# Fitting a nanobody to a bacterial glutaredoxin

A tryptophan on a helix marked the binding site of this bacterial glutaredoxin, which also took in neighbouring strands and loops. The binder was a 116-residue nanobody. All structures and changes in binding described here were predicted by a computational model, and none was measured.

Target sequence: MASVIIYTTNSCPYCKAAKNLLHSKGIPYQEINVEEDQTKRKWLTQVTGQRTVPQIFINDKSIGGFQELSELDQEGKLDGMLV

Starting nanobody: QVQLVESGGGLVQPGGRLRLSCAASGFTSSILAMQWYRQSPGTERELVAAIYSLTGKTDYGDSVKGRFTISRDNAKTTVYLEMNSLKPEDTATYYCSAGTLYGPYWGRGTQVTVSS

Here is the predicted structure of the unmutated complex.
């Protein structure tokens, strides 16, 4: 079973956009809010090279943020990653 | 089981070069980054180089920039560290690390000694 994890903060427009995209596609996901978790934010930056949210993982692979999620969806590749 | 196996360490003269390798196997989680760290006695472990799976981007510690190059093979299971223009201050145990969502994994380390 595929897993989708999205790391977010509170006032994050791209996080909201990413969640809306996943909802519109019927894709279940786990949201982990890291607003007050600097240790986790630092760890995410260490392993992805990216400081920003959202950070989205499908089957434990980083796919990046909202732009990358949107591109996968527009190219028809997102459903194939969820199997 | 998860394994990270370093090789290529040794004794080299100042100005010399070495190539370190790290082979990763047994991972059930995706490897997000492969990294090289080093530690000399009495110091903290420091980042030497990183390569990120998503972008292929590389990062280097300030003291090795321009002298060291991190790379990976096409299968993305082996990472390399090309070390050029080696200096006595590069003497350290070099550790391979693989970063996953669930934390870092470490190899046993390989010794690099730069001495006349």
């Amino acid at each position: 079973m595929a897993s989708v994890i999205i790391y977010t903060t509170n006032s994050c427009p791209y996080c909201k956009a990413a969640k809306n995209l996943l909802h519109s596609k019927g894709i279940p996901y786990q949201e982990i809010n890291v607003e007050e978790d600097q240790t986790k934010r630092k760890w995410l930056t260490q392993v992805t090279g990216q400081r920003t949210v959202p950070q989205i993982f499908i089957n434990d692979k980083s796919i990046g943020g909202f732009q990358e999620l949107s591109e996968l969806d527009q190219e028809g590749k997102l459903d194939g990653m969820l199997v | 089981q998860v394994q990270l196996v370093e090789s290529g360490g040794g004794l080299v003269q100042p100005g010399g070069r070495l190539r370190l390798s790290c082979a990763a196997s047994g991972f059930t989680s995706s490897i997000l980054a492969m990294q090289w760290y080093r530690q000399s006695p009495g110091t903290e472990r420091e980042l030497v180089a990183a390569i990120y799976s998503l972008t292929g981007k590389t990062d280097y510690g300030d003291s090795v920039k321009g002298r060291f190059t991190i790379s990976r093979d096409n299968a993305k299971t082996t990472v390399y560290l090309e070390m050029n223009s080696l200096k006595p201050e590069d003497t350290a145990t070099y550790y391979c690390s693989a970063g996953t969502l669930y934390g870092p994994y470490w190899g046993r380390g390989t010794q690099v000694t730069v001495s006349s």

Residues are numbered sequentially along each chain, without an antibody numbering scheme.

At the start, the binder's CDR1 loop lay against target Gln46, Val47, Phe57 and Lys61. CDR2 met target residues 47 to 49, Ser62 and Ile63, while CDR3 reached Tyr7, Trp43, Phe57 and Asp60. Each round altered the working design, the best so far, and was compared with it.

## Round 1: Leu32Tyr and Pro104Trp

These changes lowered predicted affinity. Binder Leu32 in CDR1 had packed against target Val47, Phe57 and Lys61, and Pro104 in CDR3 against target Trp43. The variant could not be placed reliably. Either larger ring might have crowded the interface, and both were discarded.

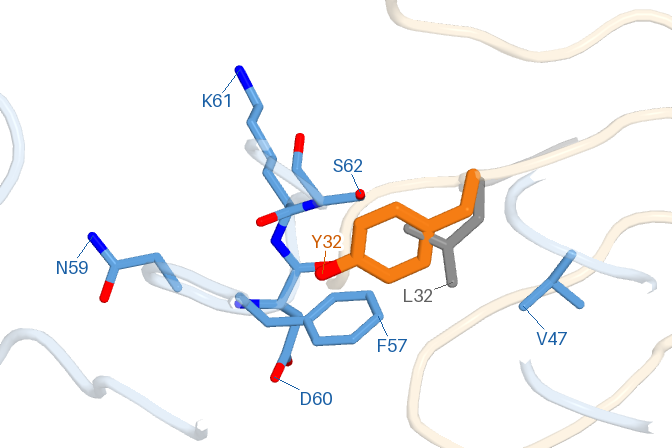
Leu32Tyr laid onto the earlier pose near target Val47, Phe57 and Lys61, with the old side chain gray, the new orange and target residues blue. Here and below, any dashes link polar atoms that lie close in one sampled model; some don't hold up in repeat predictions, and the text doesn't count them.

## Round 2: Ser29Arg

Predicted affinity rose with Ser29Arg. The short CDR1 serine had only grazed target Asp60, whereas the long, positive arginine formed a salt bridge with it, a likely source of the gain. Binder Leu101 also acquired a backbone hydrogen bond to target Trp43. Arg29 entered the working design.

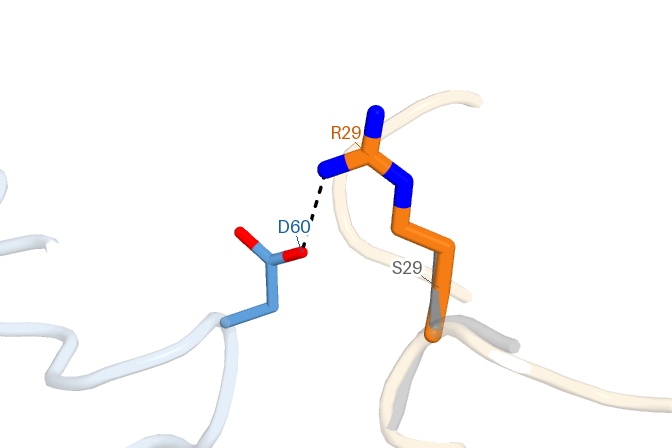
Ser29Arg beside target Asp60.

## Round 3: Leu101Tyr and Gly103Thr

This CDR3 pair gave far lower predicted affinity and was dropped. Leu101 had packed against target Tyr7 and Phe57, while Gly103 scarcely reached target Trp43. No dependable pose emerged. Tyrosine may have been too bulky for the leucine's place, though the threonine could also have contributed.

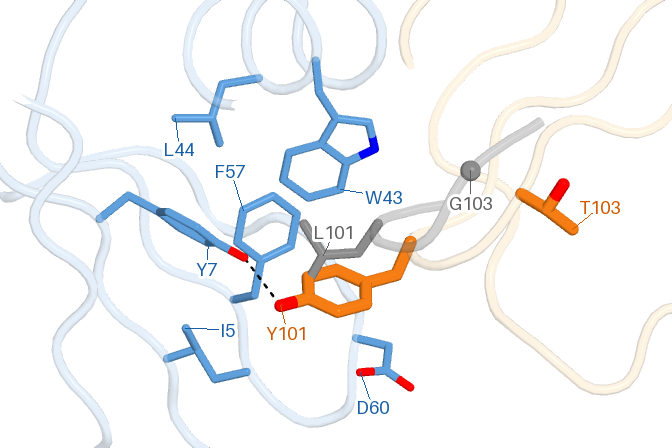
Leu101Tyr and Gly103Thr near target Tyr7, Trp43 and Phe57.

## Round 4: Tyr102Ser

Predicted affinity fell with Tyr102Ser, so tyrosine stayed. This CDR3 residue had both packed against target Asp60 and hydrogen-bonded to it. Serine retained a hydroxyl but probably lacked the reach, and the variant's position was uncertain.

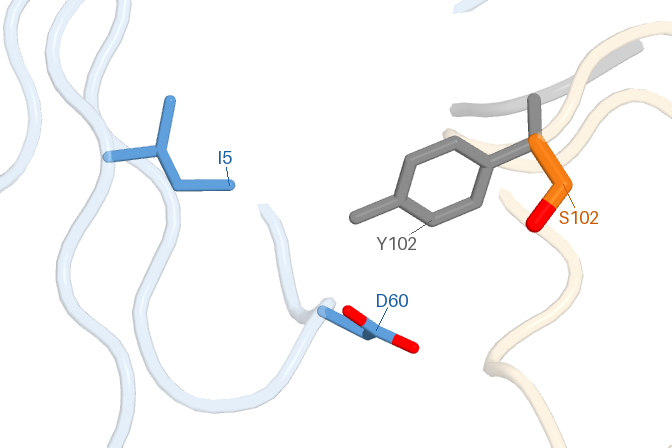
Tyr102Ser near target Ile5 and Asp60.

## Round 5: Leu32Tyr

On its own, Leu32Tyr made predicted affinity far lower and was rejected. The binder's leucine had rested on target Val47 and Phe57, and tyrosine left no trustworthy pose. That hydrophobic patch apparently suited a compact aliphatic group better than a long ring with a polar tip.

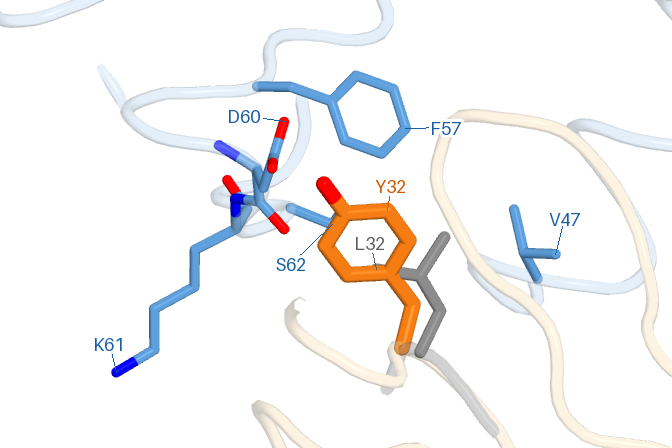
Leu32Tyr near target Val47, Phe57 and Lys61.

## Round 6: Arg29Ser and Tyr102Arg

Predicted affinity dropped steeply, and neither change was kept. Both original binder residues had engaged target Asp60, through a salt bridge and a hydrogen bond respectively. The variant had no settled placement, suggesting that a positive charge in CDR3 could not simply replace that arrangement.

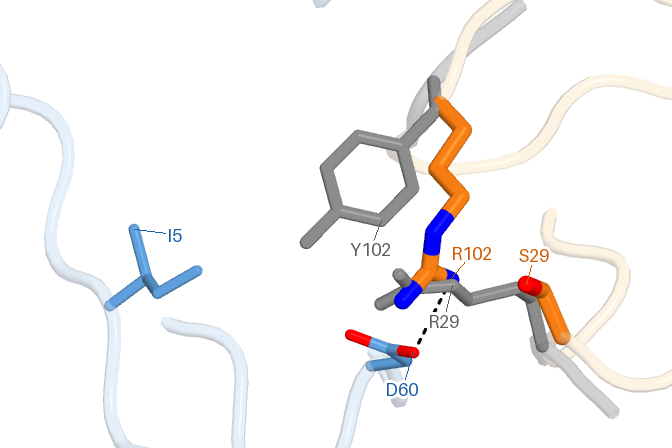
Arg29Ser and Tyr102Arg near target Ile5 and Asp60.

## Round 7: Gln35His and Tyr52Gln

Far lower predicted affinity ruled out this pair. Binder Gln35 had by then only brushed target Gln46, but Tyr52 in CDR2 had covered target Val47, Thr48 and Gly49. Losing that broad ring was a plausible cause, although the uncertain pose and paired changes prevented a firm attribution.

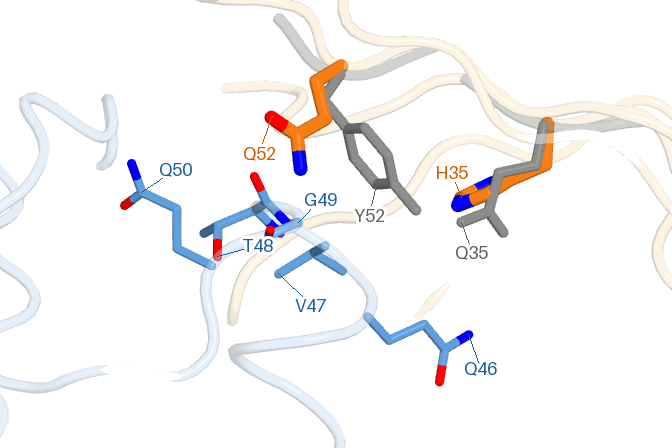
Gln35His and Tyr52Gln laid onto the earlier pose near target Gln46, Val47, Thr48 and Gly49.

## Round 8: Ser30Tyr and Ala33Val

Together these CDR1 changes raised predicted affinity, and both joined the working design. Their partners were unchanged: position 30 lay against target Asp60 and Lys61, and position 33 against target Val47. The larger side chains may have buried more surface, since a ring can lie along a lysine's hydrocarbon stem.

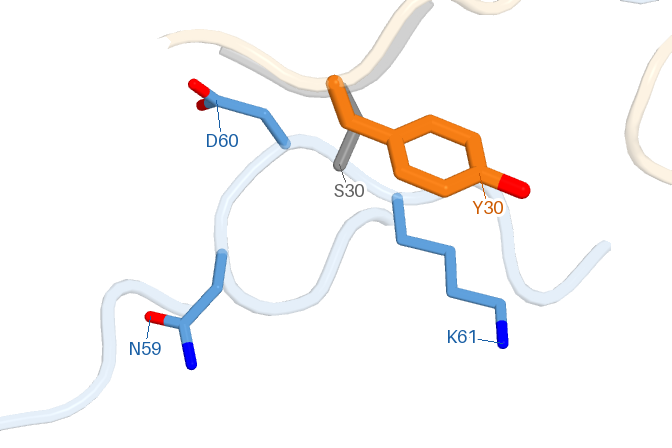
Ser30Tyr beside target Asn59, Asp60 and Lys61.

## Round 9: Val33Ala

Reverting to alanine left predicted affinity essentially unchanged. Either residue packed against target Val47, and with alanine, binder Gln35 regained a hydrogen bond to the backbone of target Gln46. Tyr30 therefore seemed the main source of the previous gain. Val33 remained.

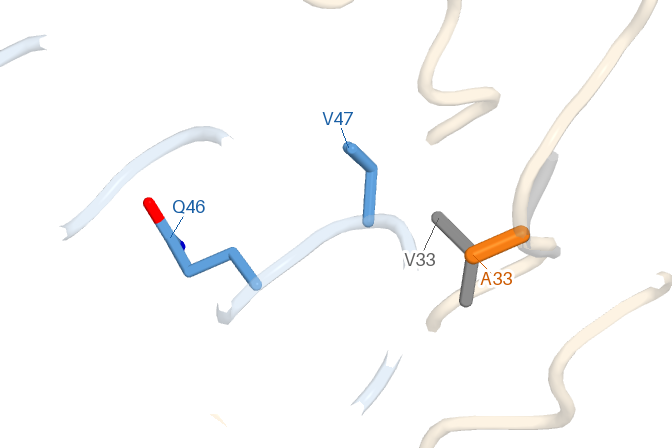
Val33Ala beside target Gln46 and Val47.

## Round 10: Val33Lys and Pro104Trp

Predicted affinity was far lower with this pair, which was set aside. Binder Val33 had contacted target Val47, and Pro104 target Trp43; afterwards no reliable pose was found. Lysine may have pressed a charge against hydrophobic surface, or replacing proline may have reshaped CDR3.

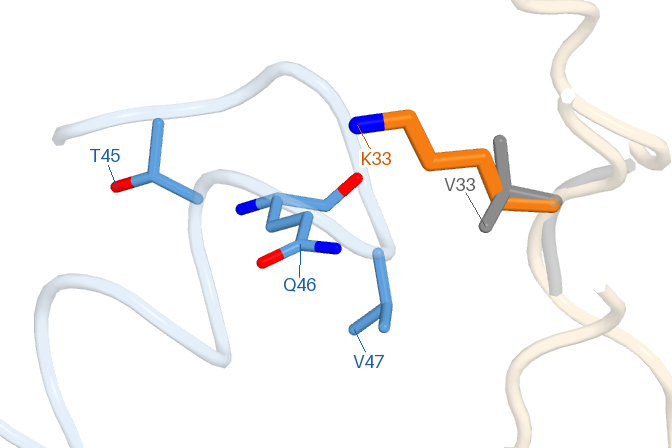
Val33Lys laid onto the earlier pose near target Thr45, Gln46 and Val47.

## Round 11: Tyr30Gln

Glutamine lowered predicted affinity, so Tyr30 stayed. The new side chain still lay against target Asp60 and Lys61, but a hydrogen bond from binder framework Tyr37 to target Gln46 disappeared. A flexible amide probably supported this contact less well than a flat ring.

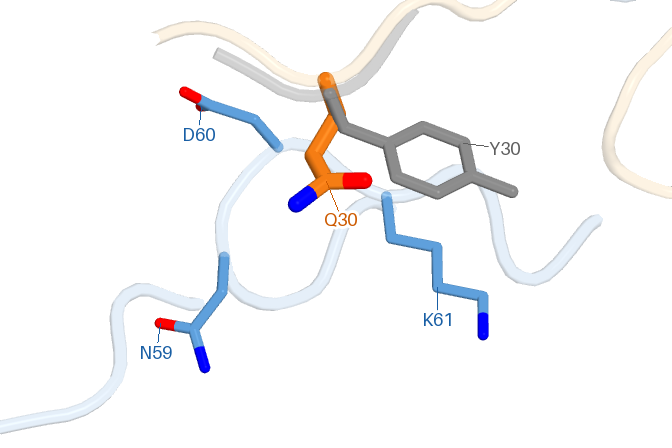
Tyr30Gln beside target Asn59, Asp60 and Lys61.

## Round 12: Leu101Gly and Gly103Ala

These changes sharply reduced predicted affinity and were abandoned. Glycine removed the binder side chain that had met target Tyr7 and Phe57, and the pose became doubtful. Lost packing and a looser loop seemed likelier causes than a methyl group at position 103, which had hardly touched the target.

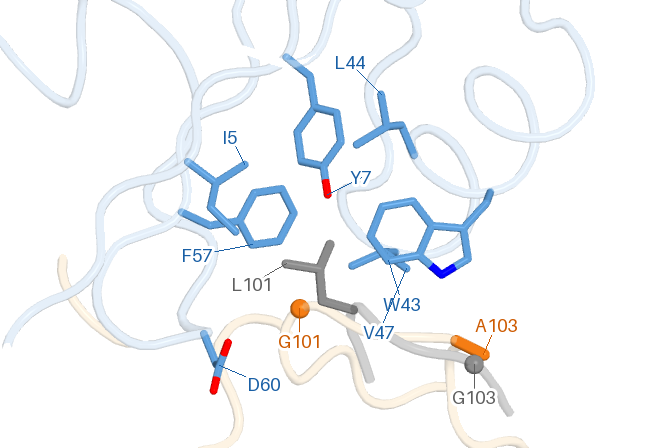
Leu101Gly and Gly103Ala near target Tyr7, Trp43 and Phe57.

## Round 13: Gly103Glu

Predicted affinity was higher with Gly103Glu, which was adopted. Like glycine, the glutamate made only glancing contact with target Trp43, so the contacts did not explain the gain. Its acceptance suggested that position 101 had been the main trouble in rounds 3 and 12.

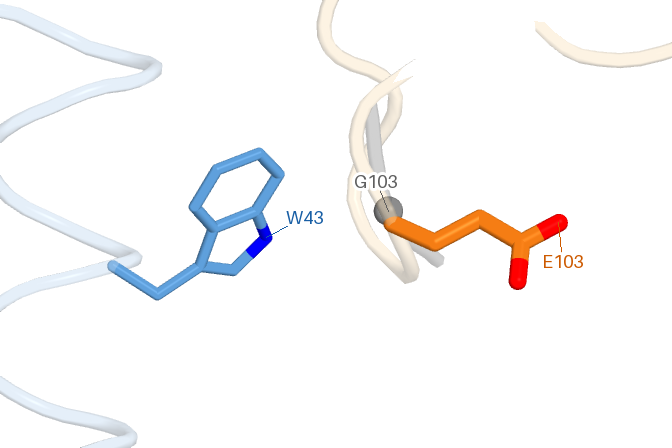
Gly103Glu near target Trp43.

## Round 14: Tyr30Phe

Removing the hydroxyl made little difference to predicted affinity. Phenylalanine packed against target Asp60 and Lys61 as tyrosine had. Taken with the glutamine result, this pointed to the ring as the useful feature. The working design kept Tyr30.

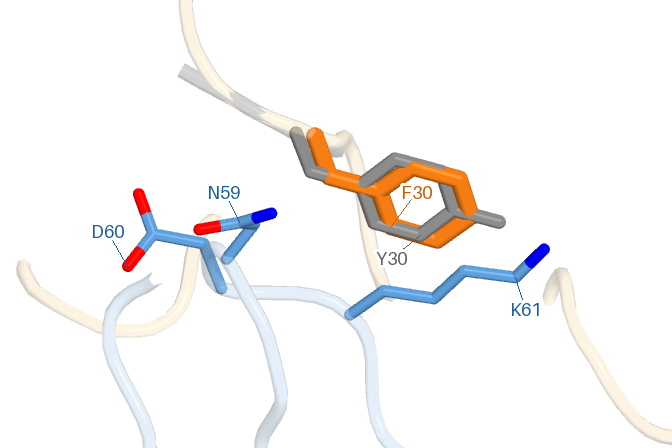
Tyr30Phe beside target Asn59, Asp60 and Lys61.

## Round 15: Tyr52Phe and Gly99Gln

Predicted affinity declined, and both changes were discarded. Binder Phe52 preserved the tyrosine's contacts, while Gln99 in CDR3 packed against target Val47, which glycine had only skimmed. Binder Leu101 traded target Tyr7 for Trp43 and Asp60, Thr100 lost its backbone hydrogen bond to Trp43, and Leu32 left Lys61. Glutamine may have displaced CDR3, but the missing hydroxyl could also have mattered.

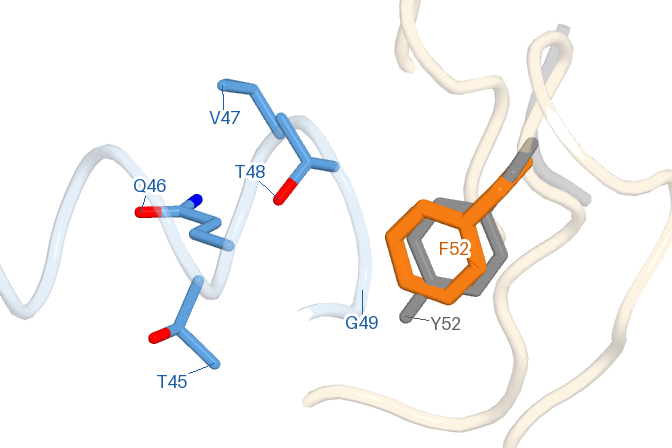
Tyr52Phe beside target Val47, Thr48 and Gly49.

## Round 16: Arg29Leu and Tyr30Gln

This CDR1 pair drove predicted affinity far lower and was not retained. Leucine could not form the salt bridge to target Asp60, and glutamine removed the ring lying against Asp60 and Lys61. No credible pose remained. The fall exceeded that for Tyr30Gln in round 11, consistent with a role for the arginine.

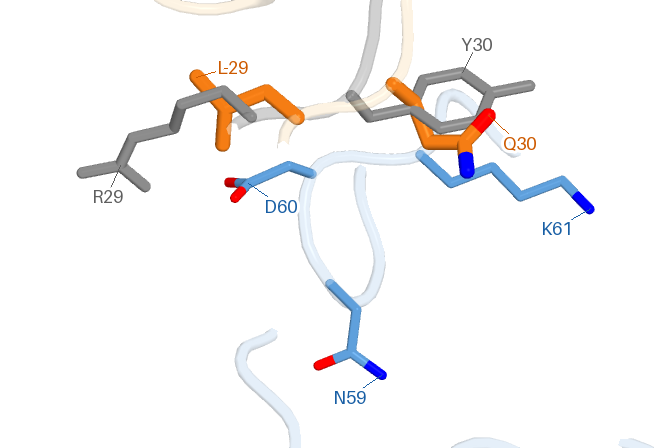
Arg29Leu and Tyr30Gln near target Asn59, Asp60 and Lys61.

## Round 17: Leu54Met and Glu103Val

Higher predicted affinity brought both changes into the working design. In CDR2, leucine had packed against target Ser62 and Ile63, whereas the more flexible methionine met Lys61 and Ser62. Binder Val103 remained at the margin of target Trp43. Meanwhile, binder Thr100 lost its backbone hydrogen bond to Trp43, and Tyr102 lost its contacts with target Asp60. The contacts gave no clear explanation, and neither change could be credited alone.

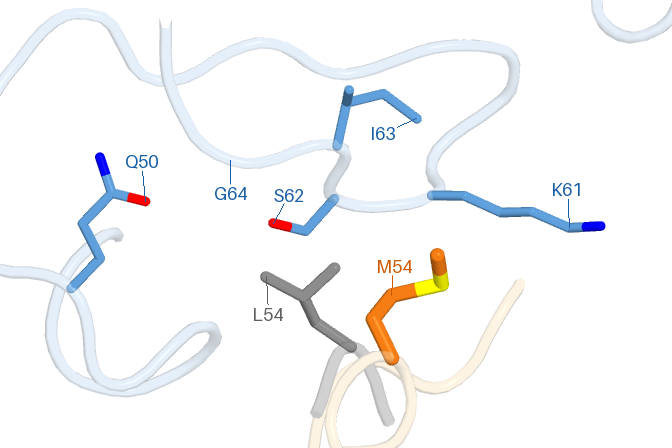
Leu54Met near target Lys61, Ser62 and Ile63.

## Round 18: Arg29Gln and Leu32Arg

Predicted affinity plunged, leaving the working design as it was. Neutral glutamine gave up the salt bridge to target Asp60, while arginine replaced a leucine nestled among target Val47, Phe57, Lys61 and Ser62. The variant could not be positioned with confidence. Burying a positive charge beside a lysine probably compounded the lost ion pair.

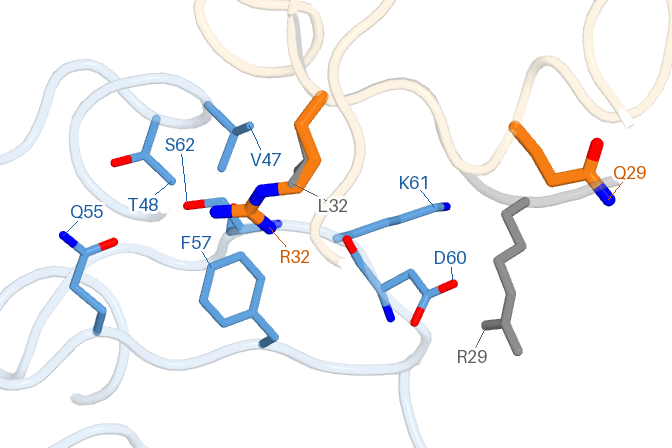
Arg29Gln and Leu32Arg laid onto the earlier pose near target Val47, Phe57, Asp60 and Lys61.

## What the target favored

The best design came from round 17 and carried Ser29Arg, Ser30Tyr, Ala33Val, Leu54Met and Gly103Val. Its predicted affinity was far higher than at the start, and its interface was modelled with confidence.

Final nanobody: QVQLVESGGGLVQPGGRLRLSCAASGFTRYILVMQWYRQSPGTERELVAAIYSMTGKTDYGDSVKGRFTISRDNAKTTVYLEMNSLKPEDTATYYCSAGTLYVPYWGRGTQVTVSS

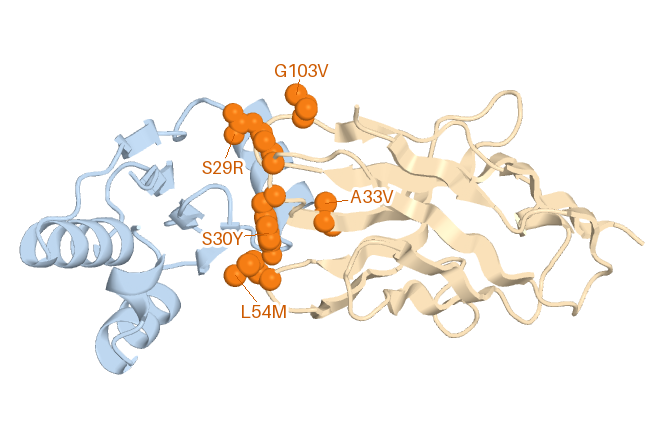
The final complex, with the target pale blue, the binder pale orange and side chains differing from the start as orange spheres.

The predictions favored a hydrophobic centre with polar contacts around it. Binder Leu32 covered target Val47 and Phe57, Leu101 met Tyr7 and Phe57, Tyr52 lay across Val47 to Gly49, and Pro104 rested on Trp43. Target Asp60 and Lys61 were best served by arginine at binder position 29 and an aromatic ring at 30, with Met54 alongside Lys61 and Ser62. Binder Gln35 and Tyr37 hydrogen-bonded to target Gln46.

Binder position 33 accepted alanine or valine, and 103 tolerated quite different side chains. Tyrosine was preferred to serine at 102, although its contacts did not persist. The predictions argued against tyrosine at 32 and glutamine at 30. Less certainly, because the changes came in pairs, they disfavored positive charge at 32 or 33, enlarging Gly99, and replacing Arg29, Tyr52, Leu101 or Pro104.